Biochemist: The target is a deazaflavin-dependent oxidoreductase of the nitroreductase family, from a Microthrixaceae bacterium. What site does this 63-residue minibinder occupy?

Target sequence: MVMLNDLFVPFNRAIVALLRSPMGTLAGRALMVLEYTGRSSGRRITTPVGYQRDGDAFVVLLTKPHDKTWWKNFREPRPATLLVRRTQVAVTGVLVPPEDPAFFEHVETTLRRLPWMGSQIGGVKFDQATGLTDAQRSVVTEHAAVVRFTPDS

Starting binder: SEEEEDEIDEQLEELIDALFLAAGETDDPEEQRILRALVALVAAYLRRRKRRRARERERRRRR

Structure prediction before any mutation:
């Protein structure tokens, strides 16, 4: 019998408890809760996501996009709610496609701060001095996606 | 349902990514070690879930 399933039945409670713990101030700088309405199901879906700030916006770099579905909801601008620390923020989310120069700006910003994240996006070994090569840009396009959430206010 | 289980697995994948990012936001080596240990624990749990679900699908296919 699997006791670990009981641990994840109150999944949102576990995330909230993490955010309230002594690690919560640190985790809250990089972790938020995304809530949105699923396109096909009509259900309210909540998921933890990592983020970085870009001015007032919240930018999510996600790995393994071909194994995930949530980002597809943002191929067109869609409303969402973010729980950032203890504050709810109403936002509009939209996919940043690789054809938009901002895509590679966001990826490079992440890799400058966290070069080891390259292992999660196709094994890219990021060179701070030169940035991404053309070959690495092709790899990143296949192994990462970027969604930008802009506050509605 | 399978759709709900897929959503849980996606949520766990995103949690792993978020913990990697959190480990990069601190200069404290102890905090980095704790966060990387959490990544390992969540990743191990996710692998166990995926294996369990695969066995359950195999059993249903054989019925």
């Amino acid at each position: 019998m699997v006791m670990l399933n009981d641990l994840f039945v109150p999944f949102n409670r576990a995330i909230v408890a993490l955010l309230r713990s002594p690690m919560g101030t640190l985790a809250g700088r990089a972790l938020m809760v995304l809530e949105y309405t699923g396109r096909s199901s009509g259900r309210r879906i909540t998921t933890p996501v990592g983020y970085q700030r870009d001015g007032d916006a919240f930018v999510v770099l996600l790995t393994k996009p071909h194994d995930k579905t949530w980002w597809k909801n943002f191929r067109e601008p869609r409303p969402a709610t973010l729980l950032v620390r203890r504050t709810q923020v109403a936002v509009t989310g939209v996919l940043v496609p690789p054809e938009d120069p901002a895509f590679f700006e966001h990826v490079e910003t992440t890799l400058r701060r966290l070069p080891w994240m390259g292992s999660q996006i196709g094994g890219v070994k990021f060179d701070q001095a030169t940035g991404l090569t053309d070959a690495q840009r092709s790899v990143v396009t296949e192994h990462a996606a970027v969604v930008r959430f802009t506050p509605d206010s | 349902s399978e759709e709900e289980e897929d959503e849980i697995d996606e949520q766990l994948e995103e949690l792993i990514d978020a913990l990697f990012l959190a480990a990069g936001e601190t200069d404290d080596p102890e905090e980095q070690r704790i966060l990387r240990a959490l990544v390992a624990l969540v990743a191990a749990y996710l692998r166990r879930r995926k294996r369990r679900r695969a066995r359950e699908r195999e059993r249903r296919r054989r019925r």

Structural biologist: The binder's first helix lies across the target's strands, including T46 to G50. Around it are the target's nonpolar F11, I15, L31, L114 and W116, and its basic R43, K64, K68 and R113. The second helix meets the target's M23 and L26. All structures and binding outcomes here are computed, not measured.

Biochemist: Each round is compared with the incumbent, the best design so far. Could E10M in the binder weaken the interaction?

Structural biologist: Yes, the prediction is weaker binding. Binder E10 rests against the target's K68 and hydrogen-bonds to T69 and the backbone of T69 and W70. Methionine cannot replace a carboxylate there, which may be why no reliable pose emerges.

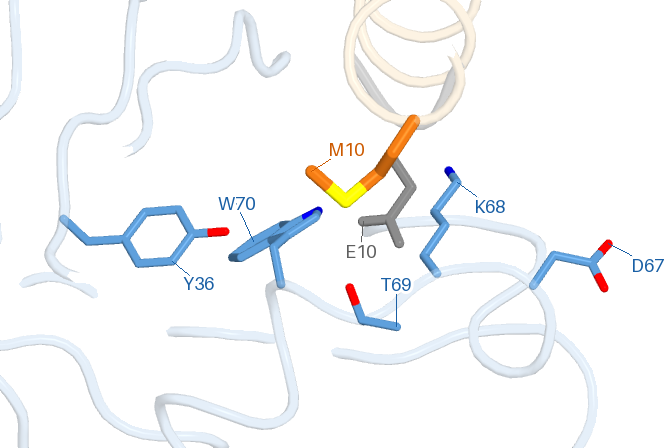
Binder E10M near target K68, T69 and W70, with the old side chain gray, the new one orange and target residues blue. Here and below, any dashes link polar atoms that lie close in one sampled model; the discussion ignores those that don't recur across predictions.

Biochemist: What verdict would you give E14N with L21E?

Structural biologist: Neutral; predicted binding is about flat. Binder E14 packs against the target's V49, salt-bridges to K68 and hydrogen-bonds to W70, whereas asparagine bonds to T47 instead. Glutamate at binder position 21 keeps leucine's contacts with target G50 and L114 but loses A30, which binder E25 picks up. Gains may offset losses, and the incumbent stays.

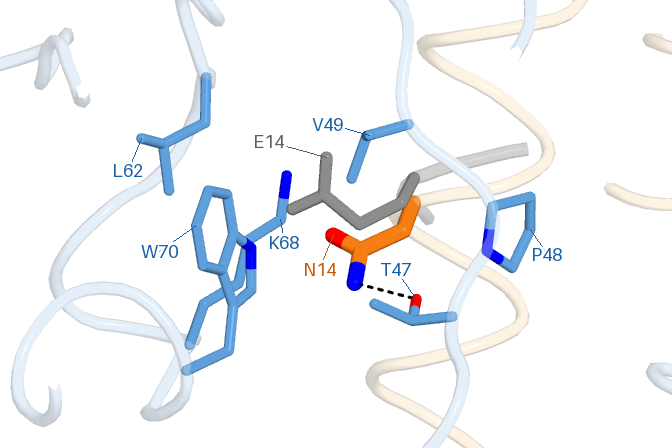
Binder E14N beside target T47, V49, K68 and W70.

Biochemist: So if I introduce L15M, does binding go down?

Structural biologist: No, it should hold steady. Binder L15 sits against the target's I15, L31 and P48. Methionine trades L31 for F11 and N12, and as another flexible, nonpolar residue it seems to suit this patch about equally. Leucine remains.

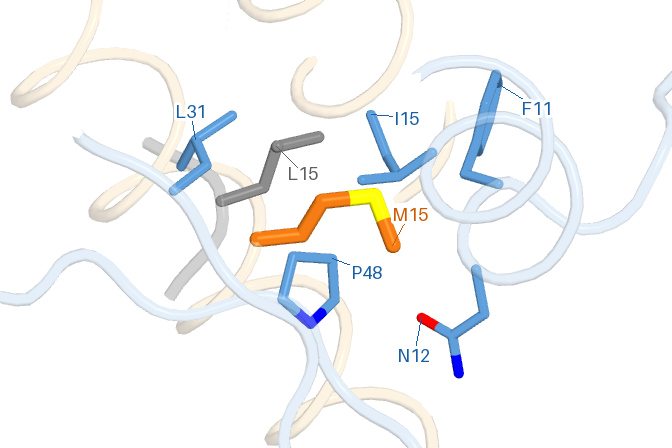
Binder L15M among target F11, N12, I15, L31 and P48.

Biochemist: Is the Q11F variant a stronger binder than the incumbent?

Structural biologist: No, it is expected to be weaker. Binder Q11 packs against the target's F11 and T47 and hydrogen-bonds to the backbone of T46. A phenyl ring cannot make that bond and may fit poorly; the variant's placement becomes uncertain.

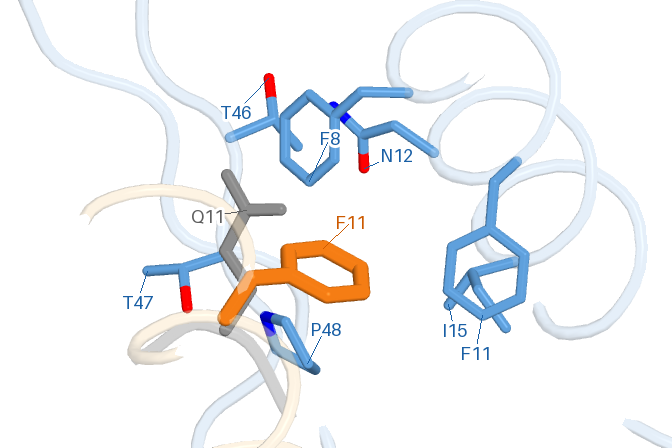
Binder Q11F near target F11, T46, T47 and P48.

Biochemist: Does E3K with Y45F strengthen or weaken the complex?

Structural biologist: It does neither appreciably in the predictions. Binder positions 3 and 45 make no lasting target contact before or after, so reversing a charge and removing a hydroxyl probably go unnoticed. Neither is kept.

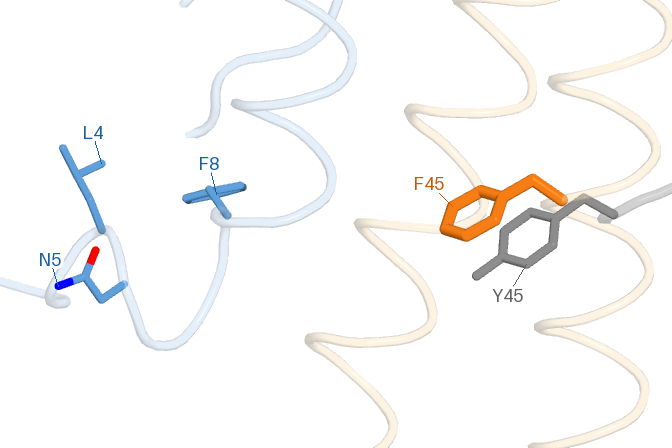
Binder Y45F with target L4, N5 and F8.

Biochemist: Could E14M weaken the interaction?

Structural biologist: Yes, a loss is predicted, and the binder has no dependable pose. Methionine cannot reproduce glutamate's polar bonds to the target's K68 and W70, or the alternative bond asparagine makes to T47. This spot seems to need a polar partner.

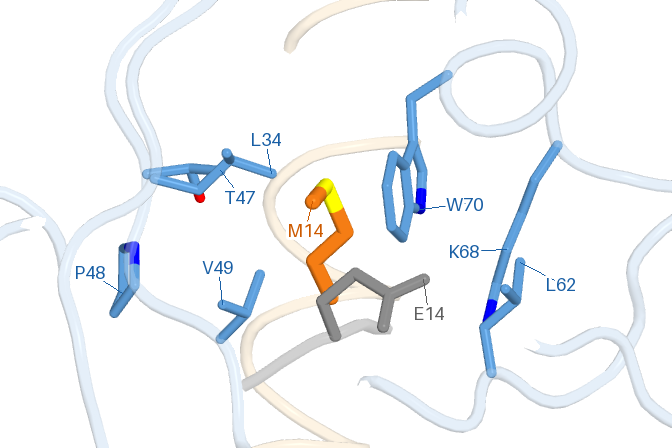
Binder E14M beside target V49, K68 and W70.

Biochemist: What is your verdict on D17Q with L21M?

Structural biologist: Favourable; modelled binding goes up, making this the new incumbent. At binder position 17, glutamine gives up aspartate's salt bridge to target K68, keeps the hydrogen bond to T63 and reaches the backbone of L61. Methionine at 21 retains target G50 and L114 but loses A30. The longer amide's backbone bond is a plausible benefit, though neither substitution can be credited alone.

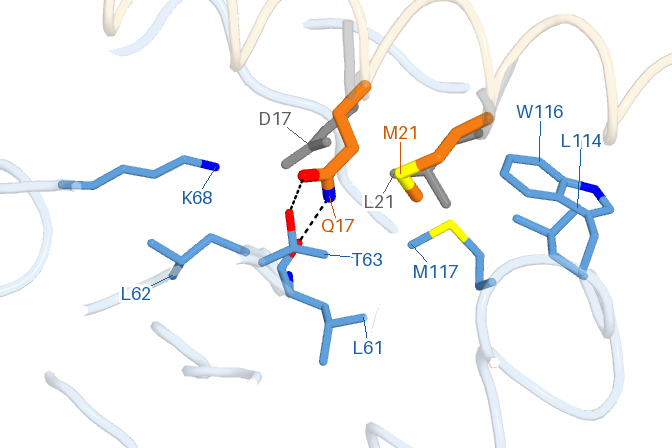
Binder D17Q and L21M near target L61, T63, K68 and L114.

Biochemist: If I then introduce E14W, does binding go down?

Structural biologist: Yes, it is predicted to drop sharply, with no trustworthy pose. The glutamate still bonds to the target's K68 and W70 in the incumbent. Tryptophan's ring is uncharged and much bulkier, so it probably forfeits those bonds and crowds the site.

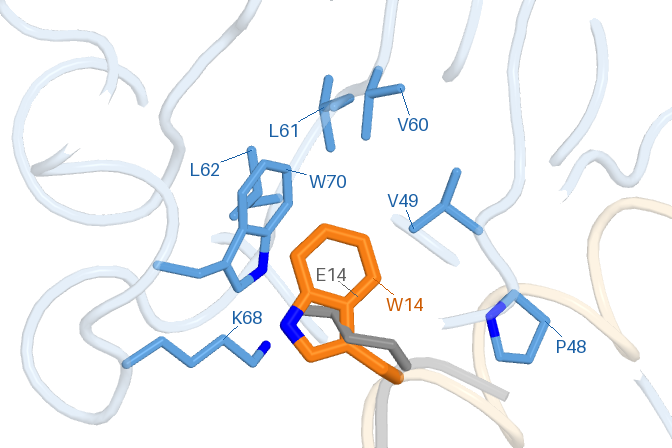
Binder E14W among target P48, V49, K68 and W70.

Biochemist: Is the E25I variant stronger than the incumbent?

Structural biologist: Yes, stronger by prediction, and it takes over. Binder E25 forms a salt bridge with target R113, while isoleucine packs against that same arginine. Arginine has a nonpolar stem, and covering it may be worth more than an ion pair that competes with water.

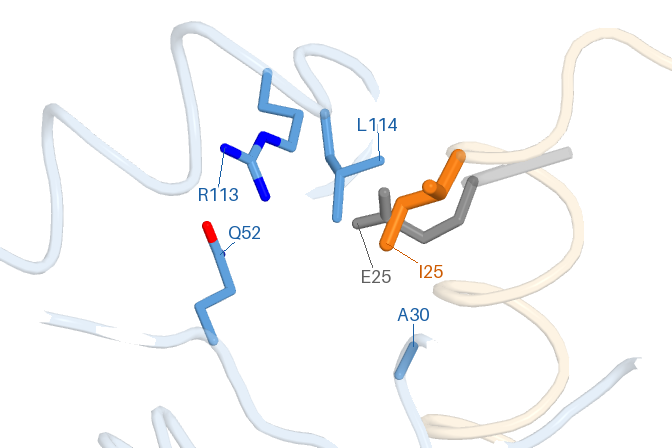
Binder E25I near target A30, R113 and L114.

Biochemist: Does E13D strengthen or weaken the complex?

Structural biologist: Neither; computed binding is about level. In the incumbent, binder E13 only grazes the target's K64 and K68, whereas aspartate salt-bridges to both. Those new contacts bring no evident gain, perhaps because flexible lysines are already well solvated. Glutamate stays.

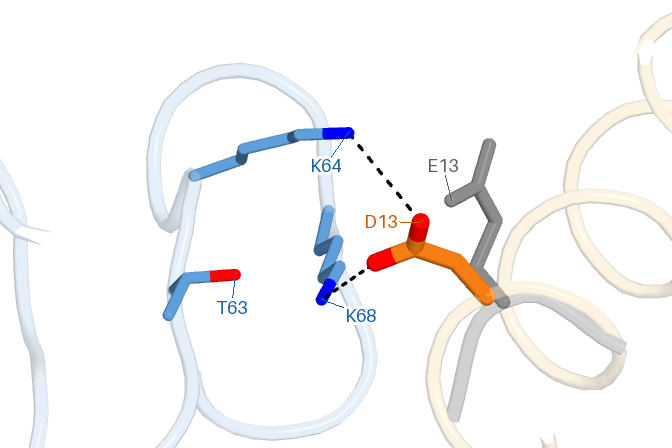
Binder E13D beside target K64 and K68.

Biochemist: Could E4D with F20R weaken the interaction?

Structural biologist: Unlikely; the pair is predicted to strengthen it and becomes the incumbent. Binder position 4 has no persistent contact with either acid. Arginine at 20 lies against target W116, as phenylalanine does, and binder M21 gains contact with target Y51. A cation against an aromatic ring can be favourable, but the two substitutions are not tested separately.

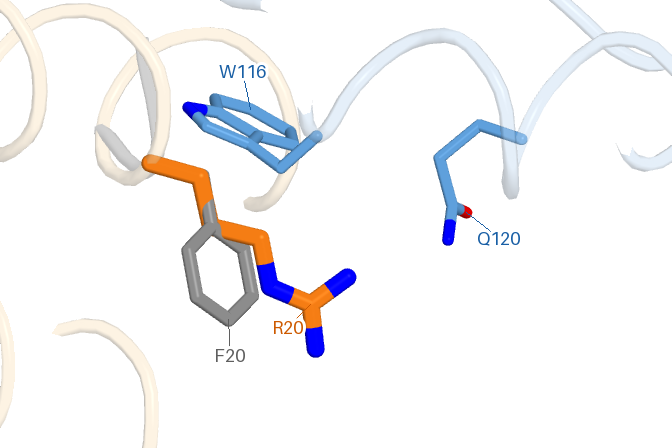
Binder F20R with target W116 and Q120.

Biochemist: How would you judge E7Q with L38M?

Structural biologist: Neutral; expected binding hardly moves. Binder position 7 loses its salt bridge to target R43 and merely brushes I45. On the second helix, methionine at 38 settles against target M23, which leucine only skims, but binder I34 loses its own contact there. That looks like an even exchange, and the incumbent stands.

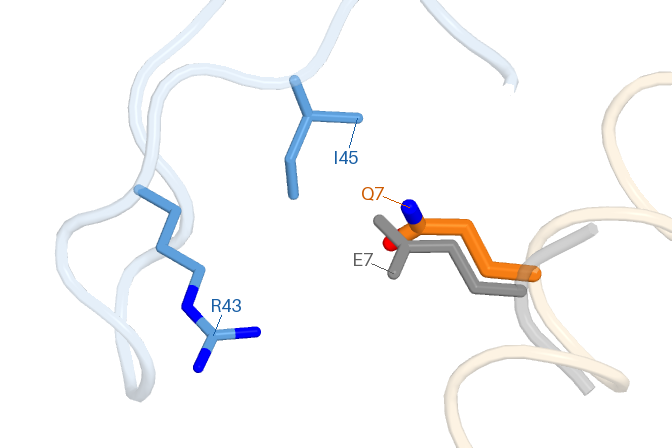
Binder E7Q near target R43 and I45.

Biochemist: And if I introduce Q11H, does binding go down?

Structural biologist: Yes, the predicted drop is large. Histidine keeps glutamine's contact with target T47 but loses F11, P48 and the backbone bond to T46. Binder L15 also loses target L31, and binder M21 loses Y51, although binder D4 and A18 gain contacts. Polarity alone seems insufficient: glutamine's reach and shape probably matter.

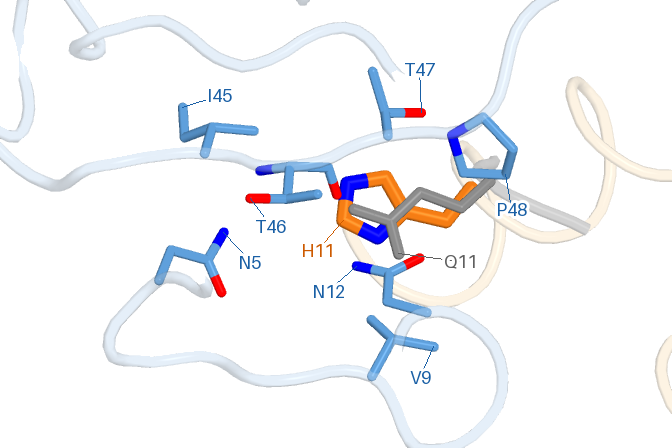
Binder Q11H beside target T46, T47 and P48.

Biochemist: Is the variant with E7I and E31S stronger than the incumbent?

Structural biologist: No, it is modelled as roughly equivalent and is not kept. Isoleucine at binder position 7 drops the salt bridge to target R43, which binder D4 takes over. Serine at 31 loses the salt bridge to target R29 and most contact with L26. Neither original ion pair appears essential.

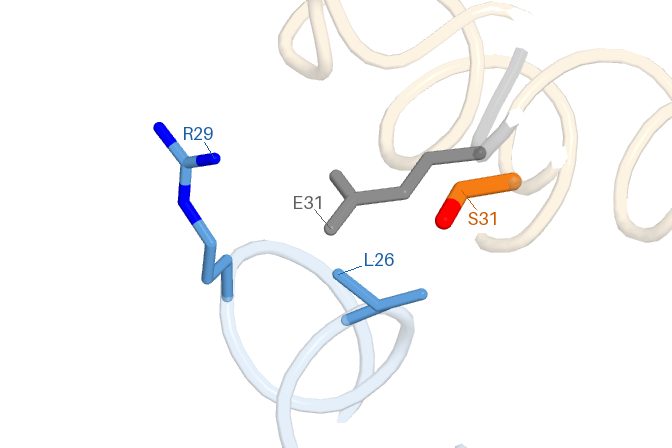
Binder E31S near target L26 and R29.

Biochemist: Does E14Q with I25E strengthen or weaken the complex?

Structural biologist: It weakens it greatly in the predictions. Glutamine at binder position 14 hydrogen-bonds to target K68, but the salt bridge and the contacts with V49 and W70 disappear. Glutamate at 25 regains the R113 salt bridge and bonds to target Q52, yet reverses an earlier improvement. Both substitutions may contribute, in unknown shares.

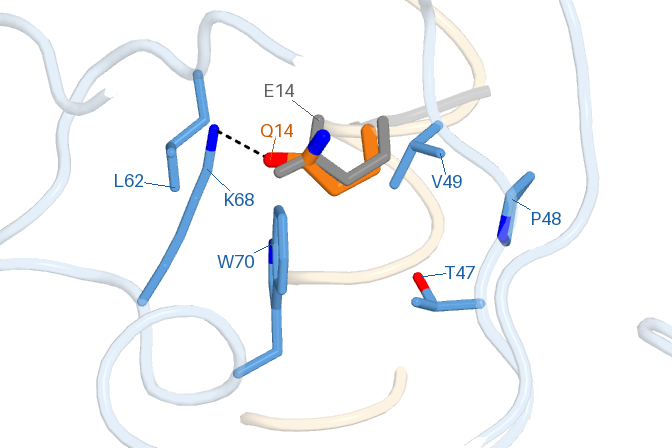
Binder E14Q among target V49, K68 and W70.

Biochemist: Could Q11A with L15S weaken the interaction?

Structural biologist: Yes, predicted binding is far weaker. Alanine at binder position 11 touches target F8 and bonds through its backbone to T47, but loses the T46 bond and the packing against F11 and P48. Serine at 15 keeps target F11 and P48 while losing I15 and L31. The binder shifts, plausibly because the smaller side chains together leave this surface underfilled.

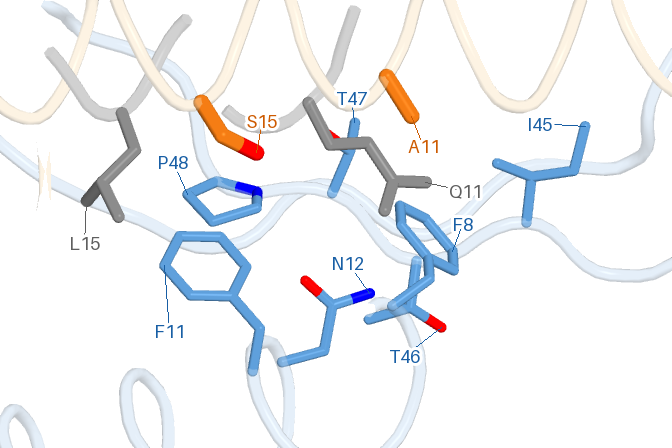
Binder Q11A and L15S near target F8, F11, T46, T47 and P48.

Biochemist: Which design is best overall?

Structural biologist: The one carrying D17Q, L21M, E25I, E4D and F20R. It is predicted to bind far better than the start, with a confidently modelled interface.

Final binder: SEEDEDEIDEQLEELIQALRMAAGITDDPEEQRILRALVALVAAYLRRRKRRRARERERRRRR

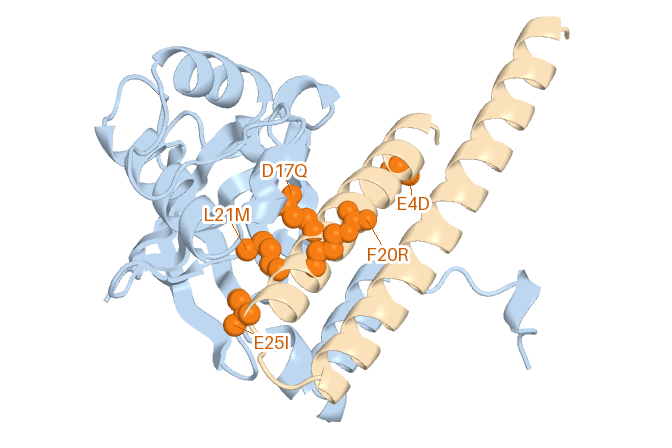
The final complex, with the target pale blue, the binder pale orange and side chains that differ from the start as orange spheres.

Biochemist: So what does this target want from a binder?

Structural biologist: The predictions favor a first helix with precise polar anchors: glutamate at 10 for the target's T69 and W70 backbone, glutamine at 11 for the T46 backbone, and glutamate at 14 for K68 and W70. Asparagine at 14 is tolerated, at least alongside L21E.

They also favor leucine or methionine at binder position 15, against the target's I15 and P48, and isoleucine at 25, against R113. Glutamine at 17 by target L61 and T63, methionine at 21 by L114, and arginine at 20 against W116 belong to the best design, though each arrives in a pair.

Avoid methionine at binder position 10, phenylalanine or histidine at 11, methionine or tryptophan at 14, and shrinking 11 and 15 together. Salt bridges from positions 7, 13 and 31 appear optional, so an available charge on the target is not reason enough to pair it.